The target is the TfuA-like core domain-containing protein from Devosia soli.

Target sequence: MKVVFVGPTLPDPPQIDDIVFRPPAKLGDIRRAVDDGATAIGLIDGVYEQAAAVWHKEILFALDQGVRVLGAASMGALRAAECAPFGMEPIGTIALAYCSGALDDDAAVALVHAPAEFGSQALTEPLVDVWATIDNLRTLAIVAESEAGRLKARAASIGFRLRTIDAIFAGHENAKQLTEAYLTHRIYAKRRDALELLSAISFAKSNTYRASSQAQGDTVLWAQGRPRQAFNV

Starting minibinder sequence: MEKLKFELKNPNGDEEIEIEFPYDEDDDEDILIAIQSMGQTMQNGASAEEAKKKALEYLDKHDVSEEIKKAFKESI

Backbone model:
């Protein structure tokens, strides 16, 4: 049995026979998947509530039990970069960017989505998708290299709860044209990396990565955060 | 305390809600969610009146102070 924790990153995940999809991961969910007999765990989405150190203990416990753990796209990318030395598999360009230090802002994968009574759609843009989209506009010569740099810096300066397409281009002399180009050439980097994880978890583990036998005999306890469901990391 | 300005429009641009609200991330997250959800609802084709009604119903279900709910209602 393979378990993948995902929510808004892949709201309509493809049906895959050996994969059980579960909601965004929260405290205790990785331990519970191990107890349920999972042989591989994919972490994409999670509920951001507390310090990462407690979350790391569940991942390290799973790895110590011989369970394969992969991470991509959202919270999974952050955890994979942090736990890669212990055998967690970072999947996709976002996770690798955290591994290399090219990304160091945990909020770069964060966004806000509407509550279920409003349809659960994204209300803001994750920085990683914005940067990928602006890079695509640069590659297509729709924006010059210096302008792409300014737009990426502006997007990064907007807090994730406020980062909308309108906010990114607010006050720009070409705001209407840039908005249209953004929507036309939009890149969903988080979705792309999530789909790559589904492919990777379906196949046997690569020999380039071995689970660490680090001392993880202690019980894993997650620190609790706020119960709000307004955003995912 | 800075005020955030939002302009919420339907796809055709014939209906618009303008909101200025003093946003505090720690205290006003439900208000920000309501504003952004109204904007998305209007983008999906709902009328401004339906979007406002839905936002007020959302705030009534959540533990938002009566002072903040009153200020929001007066802003829309």
């Amino acid at each position: 049995m393979k378990v993948v924790f995902v929510g808004p990153t892949l709201p309509d995940p493809p049906q895959i026979d050996d994969i059980v999809f579960r909601p965004p991961a929260k405290l205790g969910d990785i331990r519970r998947a191990v107890d349920d007999g999972a042989t591989a765990i994919g972490l994409i989405d999670g509920v951001y509530e507390q310090a990462a150190a407690v979350w790391h203990k569940e991942i390290l416990f799973a790895l110590d039990q011989g369970v394969r753990v992969l991470g991509a796209a959202s919270m999974g990318a952050l955890r994979a970069a942090e736990c890669a030395p212990f055998g967690m598999e970072p999947i996709g360009t976002i996770a690798l960017a955290y591994c290399s230090g090219a990304l160091d802002d945990d909020a770069a994968v964060a966004l806000v989505h509407a509550p279920a009574e409003f349809g659960s759609q994204a209300l803001t843009e994750p920085l990683v998708d914005v940067w990928a989209t602006i890079d695509n506009l640069r590659t297509l010569a729709i924006v010059a290299e210096s302008e792409a740099g300014r737009l990426k810096a502006r997007a990064a300066s907007i807090g994730f709860r406020l980062r909308t397409i309108d906010a990114i281009f607010a006050g720009h002399e070409n705001a209407k044209q840039l908005t249209e180009a953004y929507l036309t050439h939009r890149i969903y980097a988080k979705r792309r990396d999530a789909l790559e994880l589904l492919s990777a978890i379906s196949f046997a583990k690569s020999n380039t990565y071995r689970a660490s036998s680090q001392a993880q005999g202690d019980t894993v306890l997650w620190a609790q955060g706020r119960p709000r469901q307004a955003f995912n990391v | 305390m800075e005020k955030l300005k939002f302009e919420l429009k339907n796809p055709n641009g014939d209906e618009e809600i303008e909101i200025e609200f003093p946003y505090d991330e720690d205290d006003d997250e439900d208000i920000l969610i309501a504003i952004q959800s109204m904007g998305q609802t209007m983008q999906n084709g709902a009328s401004a009146e339906e979007a406002k009604k839905k936002a007020l119903e959302y705030l009534d279900k959540h533990d938002v102070s009566e002072e903040i709910k009153k200020a929001f209602k007066e802003s829309i």

All structures and binding changes described here are computed predictions, not measurements.

## Round 1

Given isoleucine in place of Leu4, aspartate in place of Glu29, valine in place of Ile33 and phenylalanine in place of Lys54, the binder is expected to fall short of the starting design. Neither version can be placed reliably on the target, so there are no contacts to explain the difference. The starting design remains the template, meaning the best design so far and the one the next round builds on.

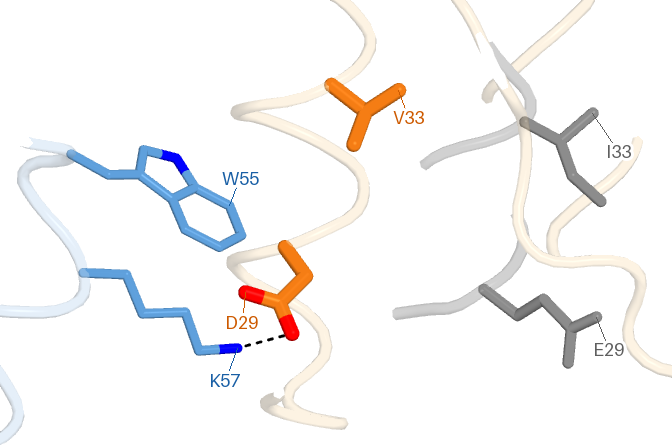
Aspartate in place of Glu29 and valine in place of Ile33, with the old binder overlaid on the new pose, old side chains gray, new ones orange and target Trp55 and Lys57 blue. Each close-up shows one of several predicted models, with close polar atoms joined by dashes; the text counts only contacts that most of the models share.

## Round 2

Once aspartate in place of Glu29 and leucine in place of Gln40 are introduced, the predicted interaction strengthens. The binder now has a defined position, with its first helix against the target. Asp29 forms a salt bridge with the target's positively charged Arg161, while Leu40 rests on target Gln121 and Leu123. Either replacement could contribute, and both enter the template.

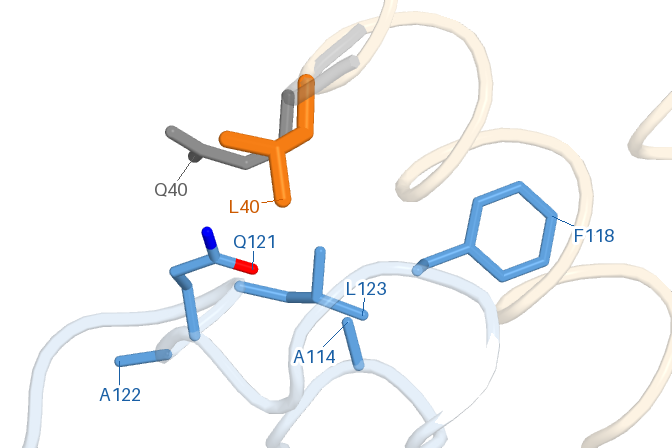
Leucine in place of Gln40, beside target Phe118, Gln121, Ala122 and Leu123.

## Round 3

With threonine in place of Lys3, glutamine in place of Leu40, alanine in place of Thr41 and arginine in place of Lys61, modelled binding improves, and all four are kept.

The restored Gln40 packs where leucine did, and its amide adds hydrogen bonds to target Gln121 and the backbone of target Ala122. Ala41 sits against target Phe118, which threonine only grazed. On the second helix, Arg61 turns a marginal contact with target Glu117 into a salt bridge. Position 3 stays off the interface.

Nearby, binder Met38 gains contact with target Phe118 as binder Tyr58 loses it, and binder Lys54 settles against target Glu117. No single replacement can be credited.

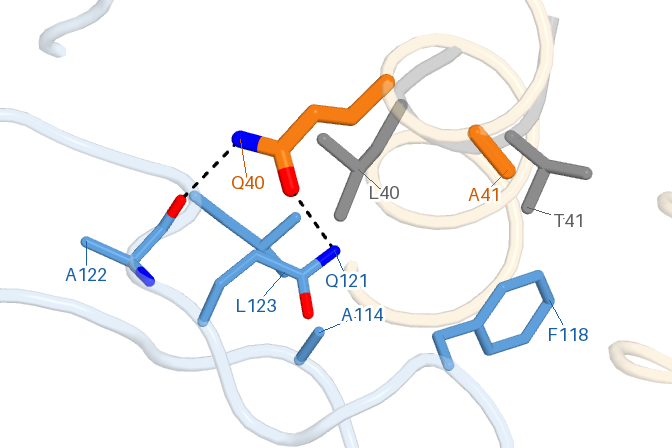
Glutamine in place of Leu40 and alanine in place of Thr41, with target Phe118, Gln121, Ala122 and Leu123.

## Round 4

Phenylalanine in place of Gln36 and tryptophan in place of Ala41, against the template: far weaker predicted binding. The variant has no dependable placement and is dropped. In the template, Gln36 lies on target Leu123 and hydrogen-bonds to the backbone of target Arg161, a bond that a phenyl ring cannot make. Tryptophan may also be too large for the space where Ala41 meets target Phe118.

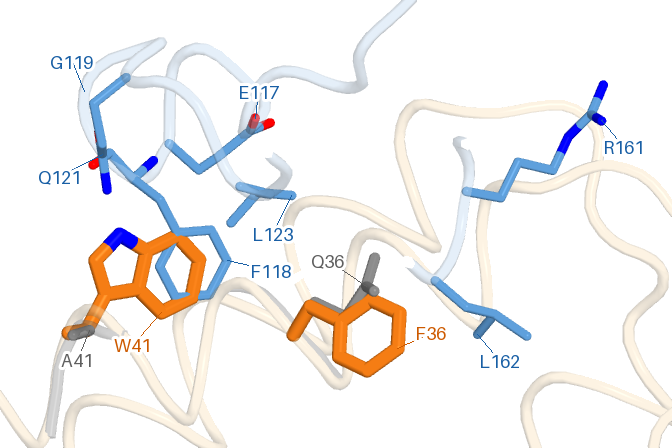
Phenylalanine in place of Gln36 and tryptophan in place of Ala41, overlaid on the template's pose near target Phe118, Leu123 and Arg161.

## Round 5

Given arginine in place of Glu57 and glutamate in place of Tyr58, the variant is expected to bind far less well than the template, which stands. No reliable complex emerges. Glu57 only skims target Glu117, whereas Tyr58 lies against target Pro115 and Glu117. Trading that ring for a negative charge beside another is a plausible cause, though the replacements are not tested apart.

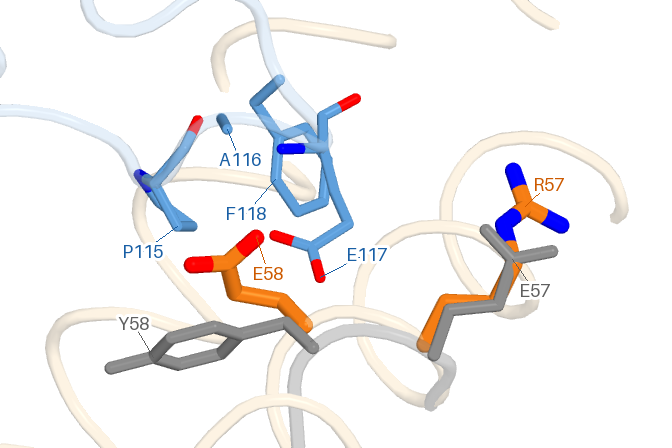
Arginine in place of Glu57 and glutamate in place of Tyr58, overlaid on the template's pose near target Pro115 and Glu117.

## Round 6

Once glutamine in place of Asp29 and tryptophan in place of Leu32 are introduced, the computed interaction weakens, and neither is kept. Leu32 touches target Leu162, while tryptophan also spreads over target Leu123, Thr124, Arg161 and Thr164. However, Gln29 offers target Arg161 a neutral hydrogen bond instead of a salt bridge, and binder Gln36 loses its bond to that residue's backbone. The wider packing apparently does not make up for the polar losses.

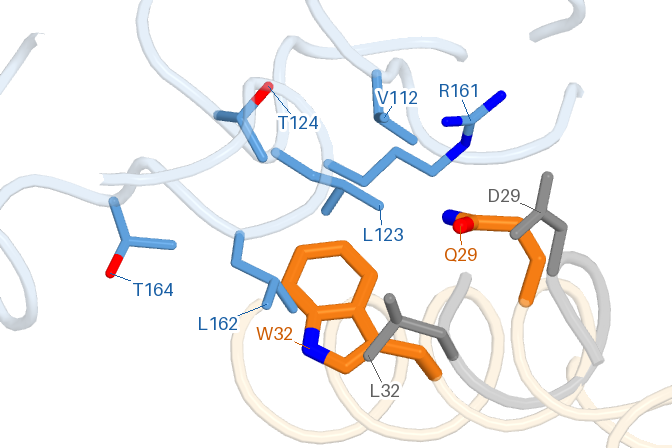
Glutamine in place of Asp29 and tryptophan in place of Leu32, with target Leu123, Arg161 and Leu162.

## Round 7

With serine in place of Glu2, methionine in place of Gln36, glutamine in place of Gly39 and glutamate in place of Lys70, predicted binding weakens, leaving the template unchanged. Met36 still lies on target Leu123 but gives up the hydrogen bond to the backbone of target Arg161. The other positions make no lasting target contact before or after, so the contacts cannot settle which replacement is responsible.

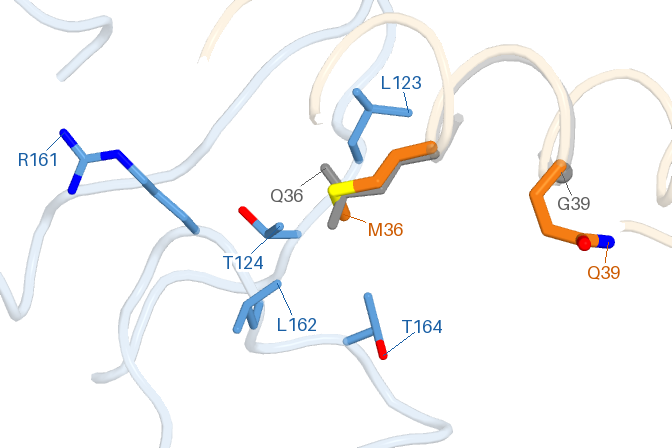
Methionine in place of Gln36 and glutamine in place of Gly39, with target Leu123 and Arg161.

## Round 8

Glutamate in place of Phe6, lysine in place of Asp30, methionine in place of Gln36 and glutamate in place of His62, against the template: stronger predicted binding. All four are carried forward.

Met36 again keeps the packing on target Leu123 without the backbone hydrogen bond, so that bond appears dispensable. Binder Asp29 loses its packing on target Arg161 but retains the salt bridge. Positions 6, 30 and 62 have no consistent contact with the target, and the contacts leave the gain unexplained.

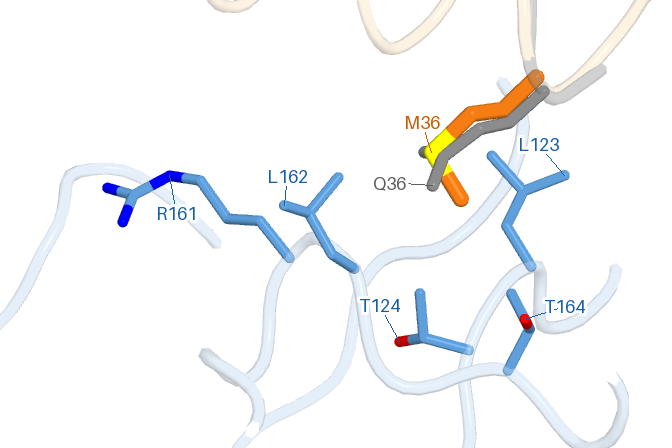
Methionine in place of Gln36, with target Leu123, Thr124 and Arg161.

## Round 9

Given methionine in place of Ile33, glutamate in place of Met36, glutamine in place of Glu57 and asparagine in place of Arg61, expected binding falls far below the template's. The variant's position is uncertain, and it is set aside. Template Ile33 contacts target Val112, Pro115 and Phe231, a fit that methionine might disturb. Glu36 would put a charge against hydrophobic target Leu123, and neutral Asn61 cannot form the salt bridge to target Glu117.

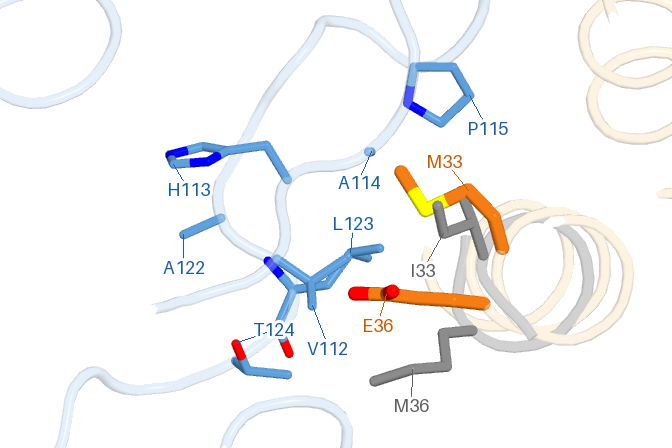
Methionine in place of Ile33 and glutamate in place of Met36, overlaid on the template's pose near target Val112, Pro115 and Leu123.

## Round 10

Once phenylalanine in place of Met38 and threonine in place of Ala55 are introduced, the modelled interaction weakens, so the template stays. Met38 and Ala55 press on target Phe118 from different helices, while their replacements hardly reach it. A rigid ring and a branched side chain may fit this space less well than flexible methionine and small alanine, giving less contact despite their added bulk.

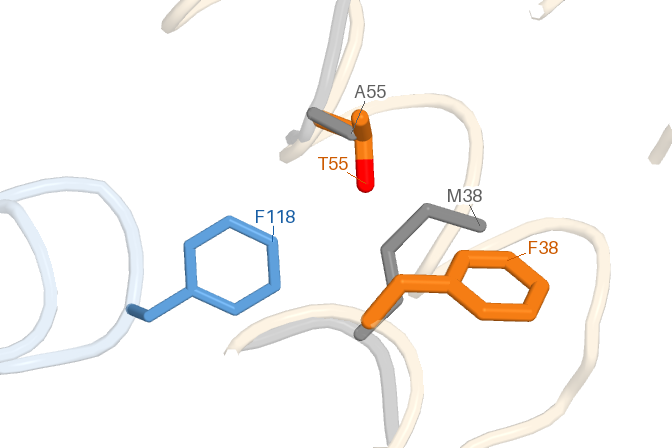
Phenylalanine in place of Met38 and threonine in place of Ala55, around target Phe118.

## Round 11

With leucine in place of Asp29, aspartate in place of Ser37, lysine in place of Glu57 and glutamine in place of Tyr58, predicted binding weakens sharply. The variant has no clear docking position and is discarded. Leucine cannot keep the salt bridge to target Arg161, Asp37 would bring a charge to where serine meets target Phe118, and the ring lying on target Pro115 and Glu117 is gone. Any of these could matter.

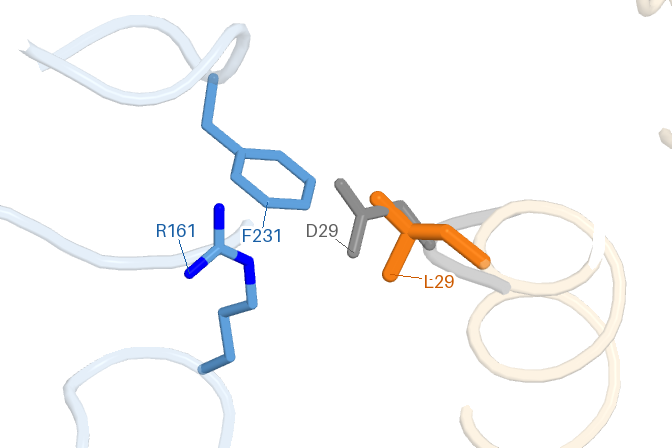
Leucine in place of Asp29, overlaid on the template's pose near target Arg161 and Phe231.

## Round 12

Glycine in place of Met36, tyrosine in place of Ser37, glycine in place of Ala51 and valine in place of Glu57, against the template: far weaker computed binding. The complex cannot be modelled with confidence, and nothing is kept. Gly36 has no side chain to cover target Leu123, and Tyr37 probably crowds target Phe118. Ala51 and Glu57 only brush the target, although glycine and valine could make their helix less stable.

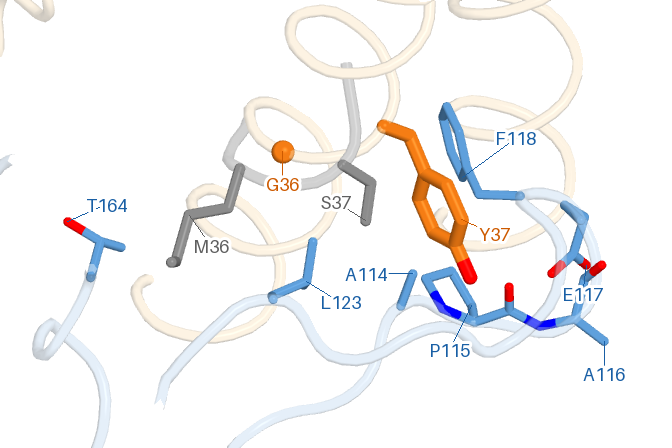
Glycine in place of Met36 and tyrosine in place of Ser37, overlaid on the template's pose near target Phe118 and Leu123.

## Round 13

Given valine in place of Ala41, leucine in place of Ala51, tryptophan in place of Tyr58 and phenylalanine in place of Arg61, the variant is expected to fall far short of the template. It lacks a trustworthy pose and is dropped. Enlarging both alanines may overfill the space around target Phe118, echoing round 4. Tryptophan may also fit target Pro115 differently from tyrosine, and Phe61 forfeits the salt bridge to target Glu117.

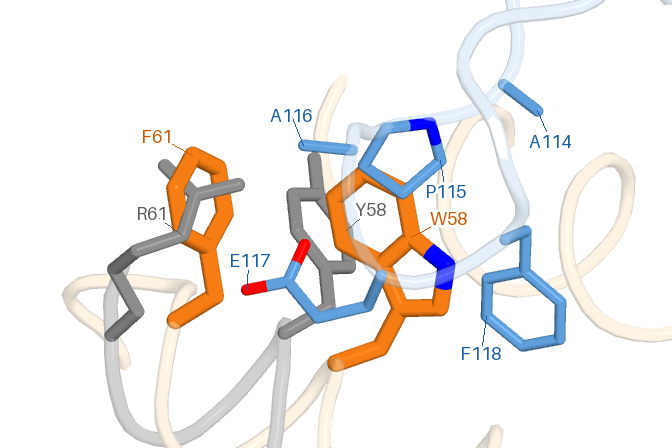
Tryptophan in place of Tyr58 and phenylalanine in place of Arg61, overlaid on the template's pose near target Pro115 and Glu117.

## Round 14

Once glycine in place of Lys54 and leucine in place of Tyr58 are introduced, the predicted interaction weakens greatly. The binder's placement becomes unclear, and the template is retained. Glycine removes the long side chain that lies along target Glu117 and Phe118. Leucine is hydrophobic but lacks the flat ring that Tyr58 offers target Pro115. Lost packing on the second helix is a likely cause, at either position or both.

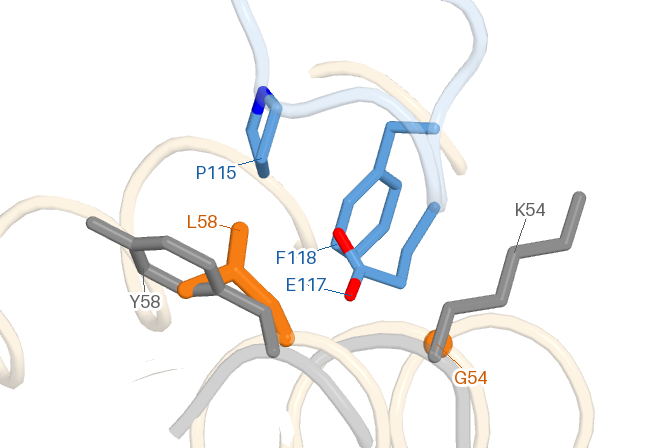
Glycine in place of Lys54 and leucine in place of Tyr58, overlaid on the template's pose near target Pro115, Glu117 and Phe118.

## Round 15

With methionine in place of Gln40, valine in place of Ala51, histidine in place of Glu57 and tyrosine in place of Arg61, modelled binding drops steeply, and the variant is not kept.

Val51 now packs against target Phe118, His57 hydrogen-bonds to target Glu117, and binder Asp29 regains packing on target Arg161. But Met40 loses the hydrogen bonds to target Gln121 and Ala122, and Tyr61 only grazes target Glu117, where arginine made a salt bridge. These same polar contacts appeared with the gain in round 3, which suggests that together they outweigh the additions.

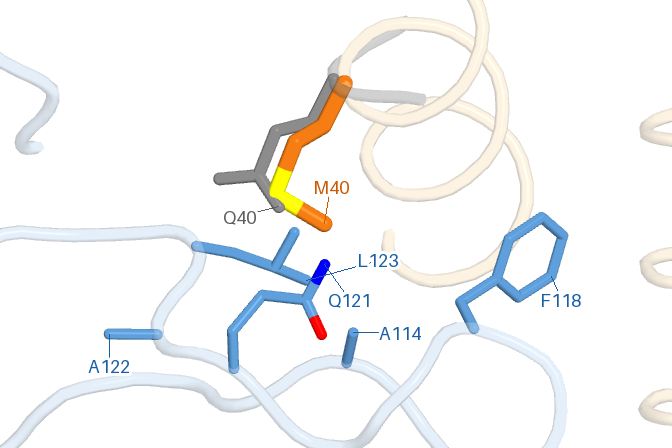
Methionine in place of Gln40, beside target Gln121, Ala122 and Leu123.

## Round 16

Alanine in place of Ser37, tyrosine in place of Met38, valine in place of Ala51 and tyrosine in place of Lys54, against the template: far weaker predicted binding. No convincing placement is found, and the template stands. All four original residues border target Phe118, Ala51 only loosely. Adding two aromatic rings may leave too little room for it, though losing the serine hydroxyl could also contribute.

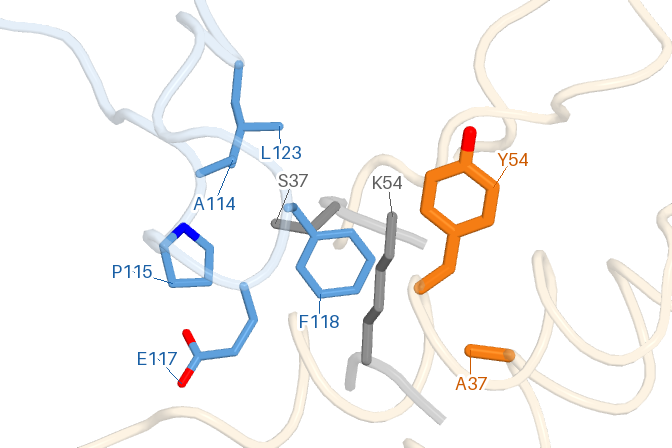
Alanine in place of Ser37 and tyrosine in place of Lys54, overlaid on the template's pose near target Glu117 and Phe118.

## Round 17

Given glycine in place of Leu32, leucine in place of Ser37, glycine in place of Ala55 and aspartate in place of Tyr58, the variant is expected to trail the template by a wide margin. Its pose is unresolved, and it is discarded. The glycines remove side chains that touch target Arg161 and Phe118 in the template. Leu37 may crowd the latter, and Asp58 would put a like charge beside target Glu117.

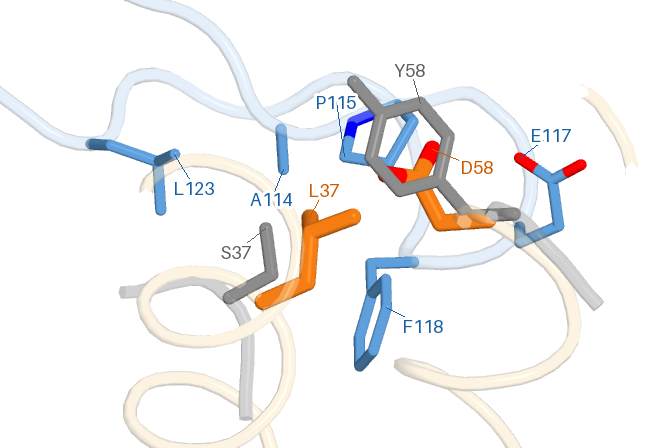
Leucine in place of Ser37 and aspartate in place of Tyr58, overlaid on the template's pose near target Pro115, Glu117 and Phe118.

## Round 18

Once valine in place of Ile31 and alanine in place of Glu57 are introduced, the predicted interaction strengthens, and both are kept. Position 31 stays off the interface and position 57 still only skims target Glu117, so the contacts do not explain the gain. Alanine might ease charge repulsion or favor the helix. That remains tentative, since earlier variants without Glu57 fared poorly, although each also changed residues that contact the target.

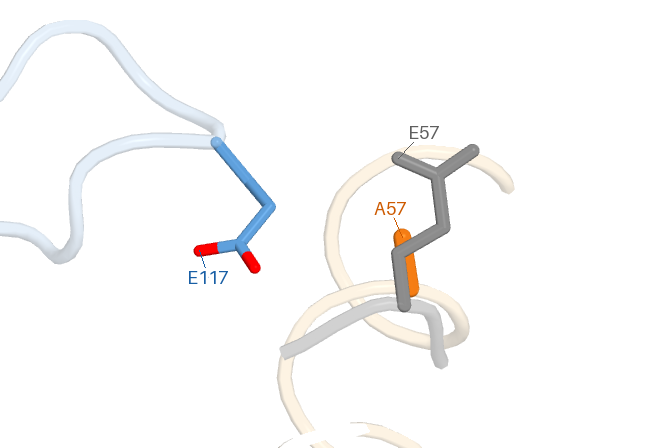
Alanine in place of Glu57, near target Glu117.

## What the predictions favor

The best design overall comes from round 18 and is predicted to bind far better than the start, with a confidently modelled interface.

Final sequence: METLKEELKNPNGDEEIEIEFPYDEDDDDKVLIAIMSMGQAMQNGASAEEAKKKALAYLDREDVSEEIKKAFKESI

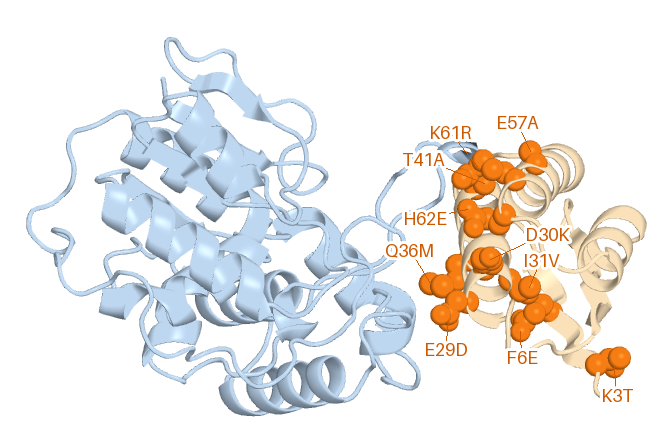
The final complex, with the target pale blue, the binder pale orange and side chains that differ from the start as orange spheres.

Because every round combines replacements, preferences at single positions are inferences. The predictions favor a close fit around target Phe118, made from small binder residues (Ser37, Ala41 and Ala55) and long, flexible ones (Met38 and Lys54). Alongside, they favor aliphatic side chains on the binder's first helix: Leu32 on target Leu162, Ile33 on target Val112 and Pro115, and Met36 on target Leu123. The second helix contributes the aromatic ring of Tyr58 against target Pro115 and Glu117.

The favored polar side chains are an acid at binder position 29 for target Arg161, arginine at 61 for target Glu117, and glutamine at 40 for hydrogen bonds to target Gln121 and the backbone of target Ala122.

The predictions argue against adding bulk around target Phe118, putting charges against the target's hydrophobic residues, cutting packing side chains down to glycine, replacing binder Tyr58, or trading the salt bridges for extra surface contact.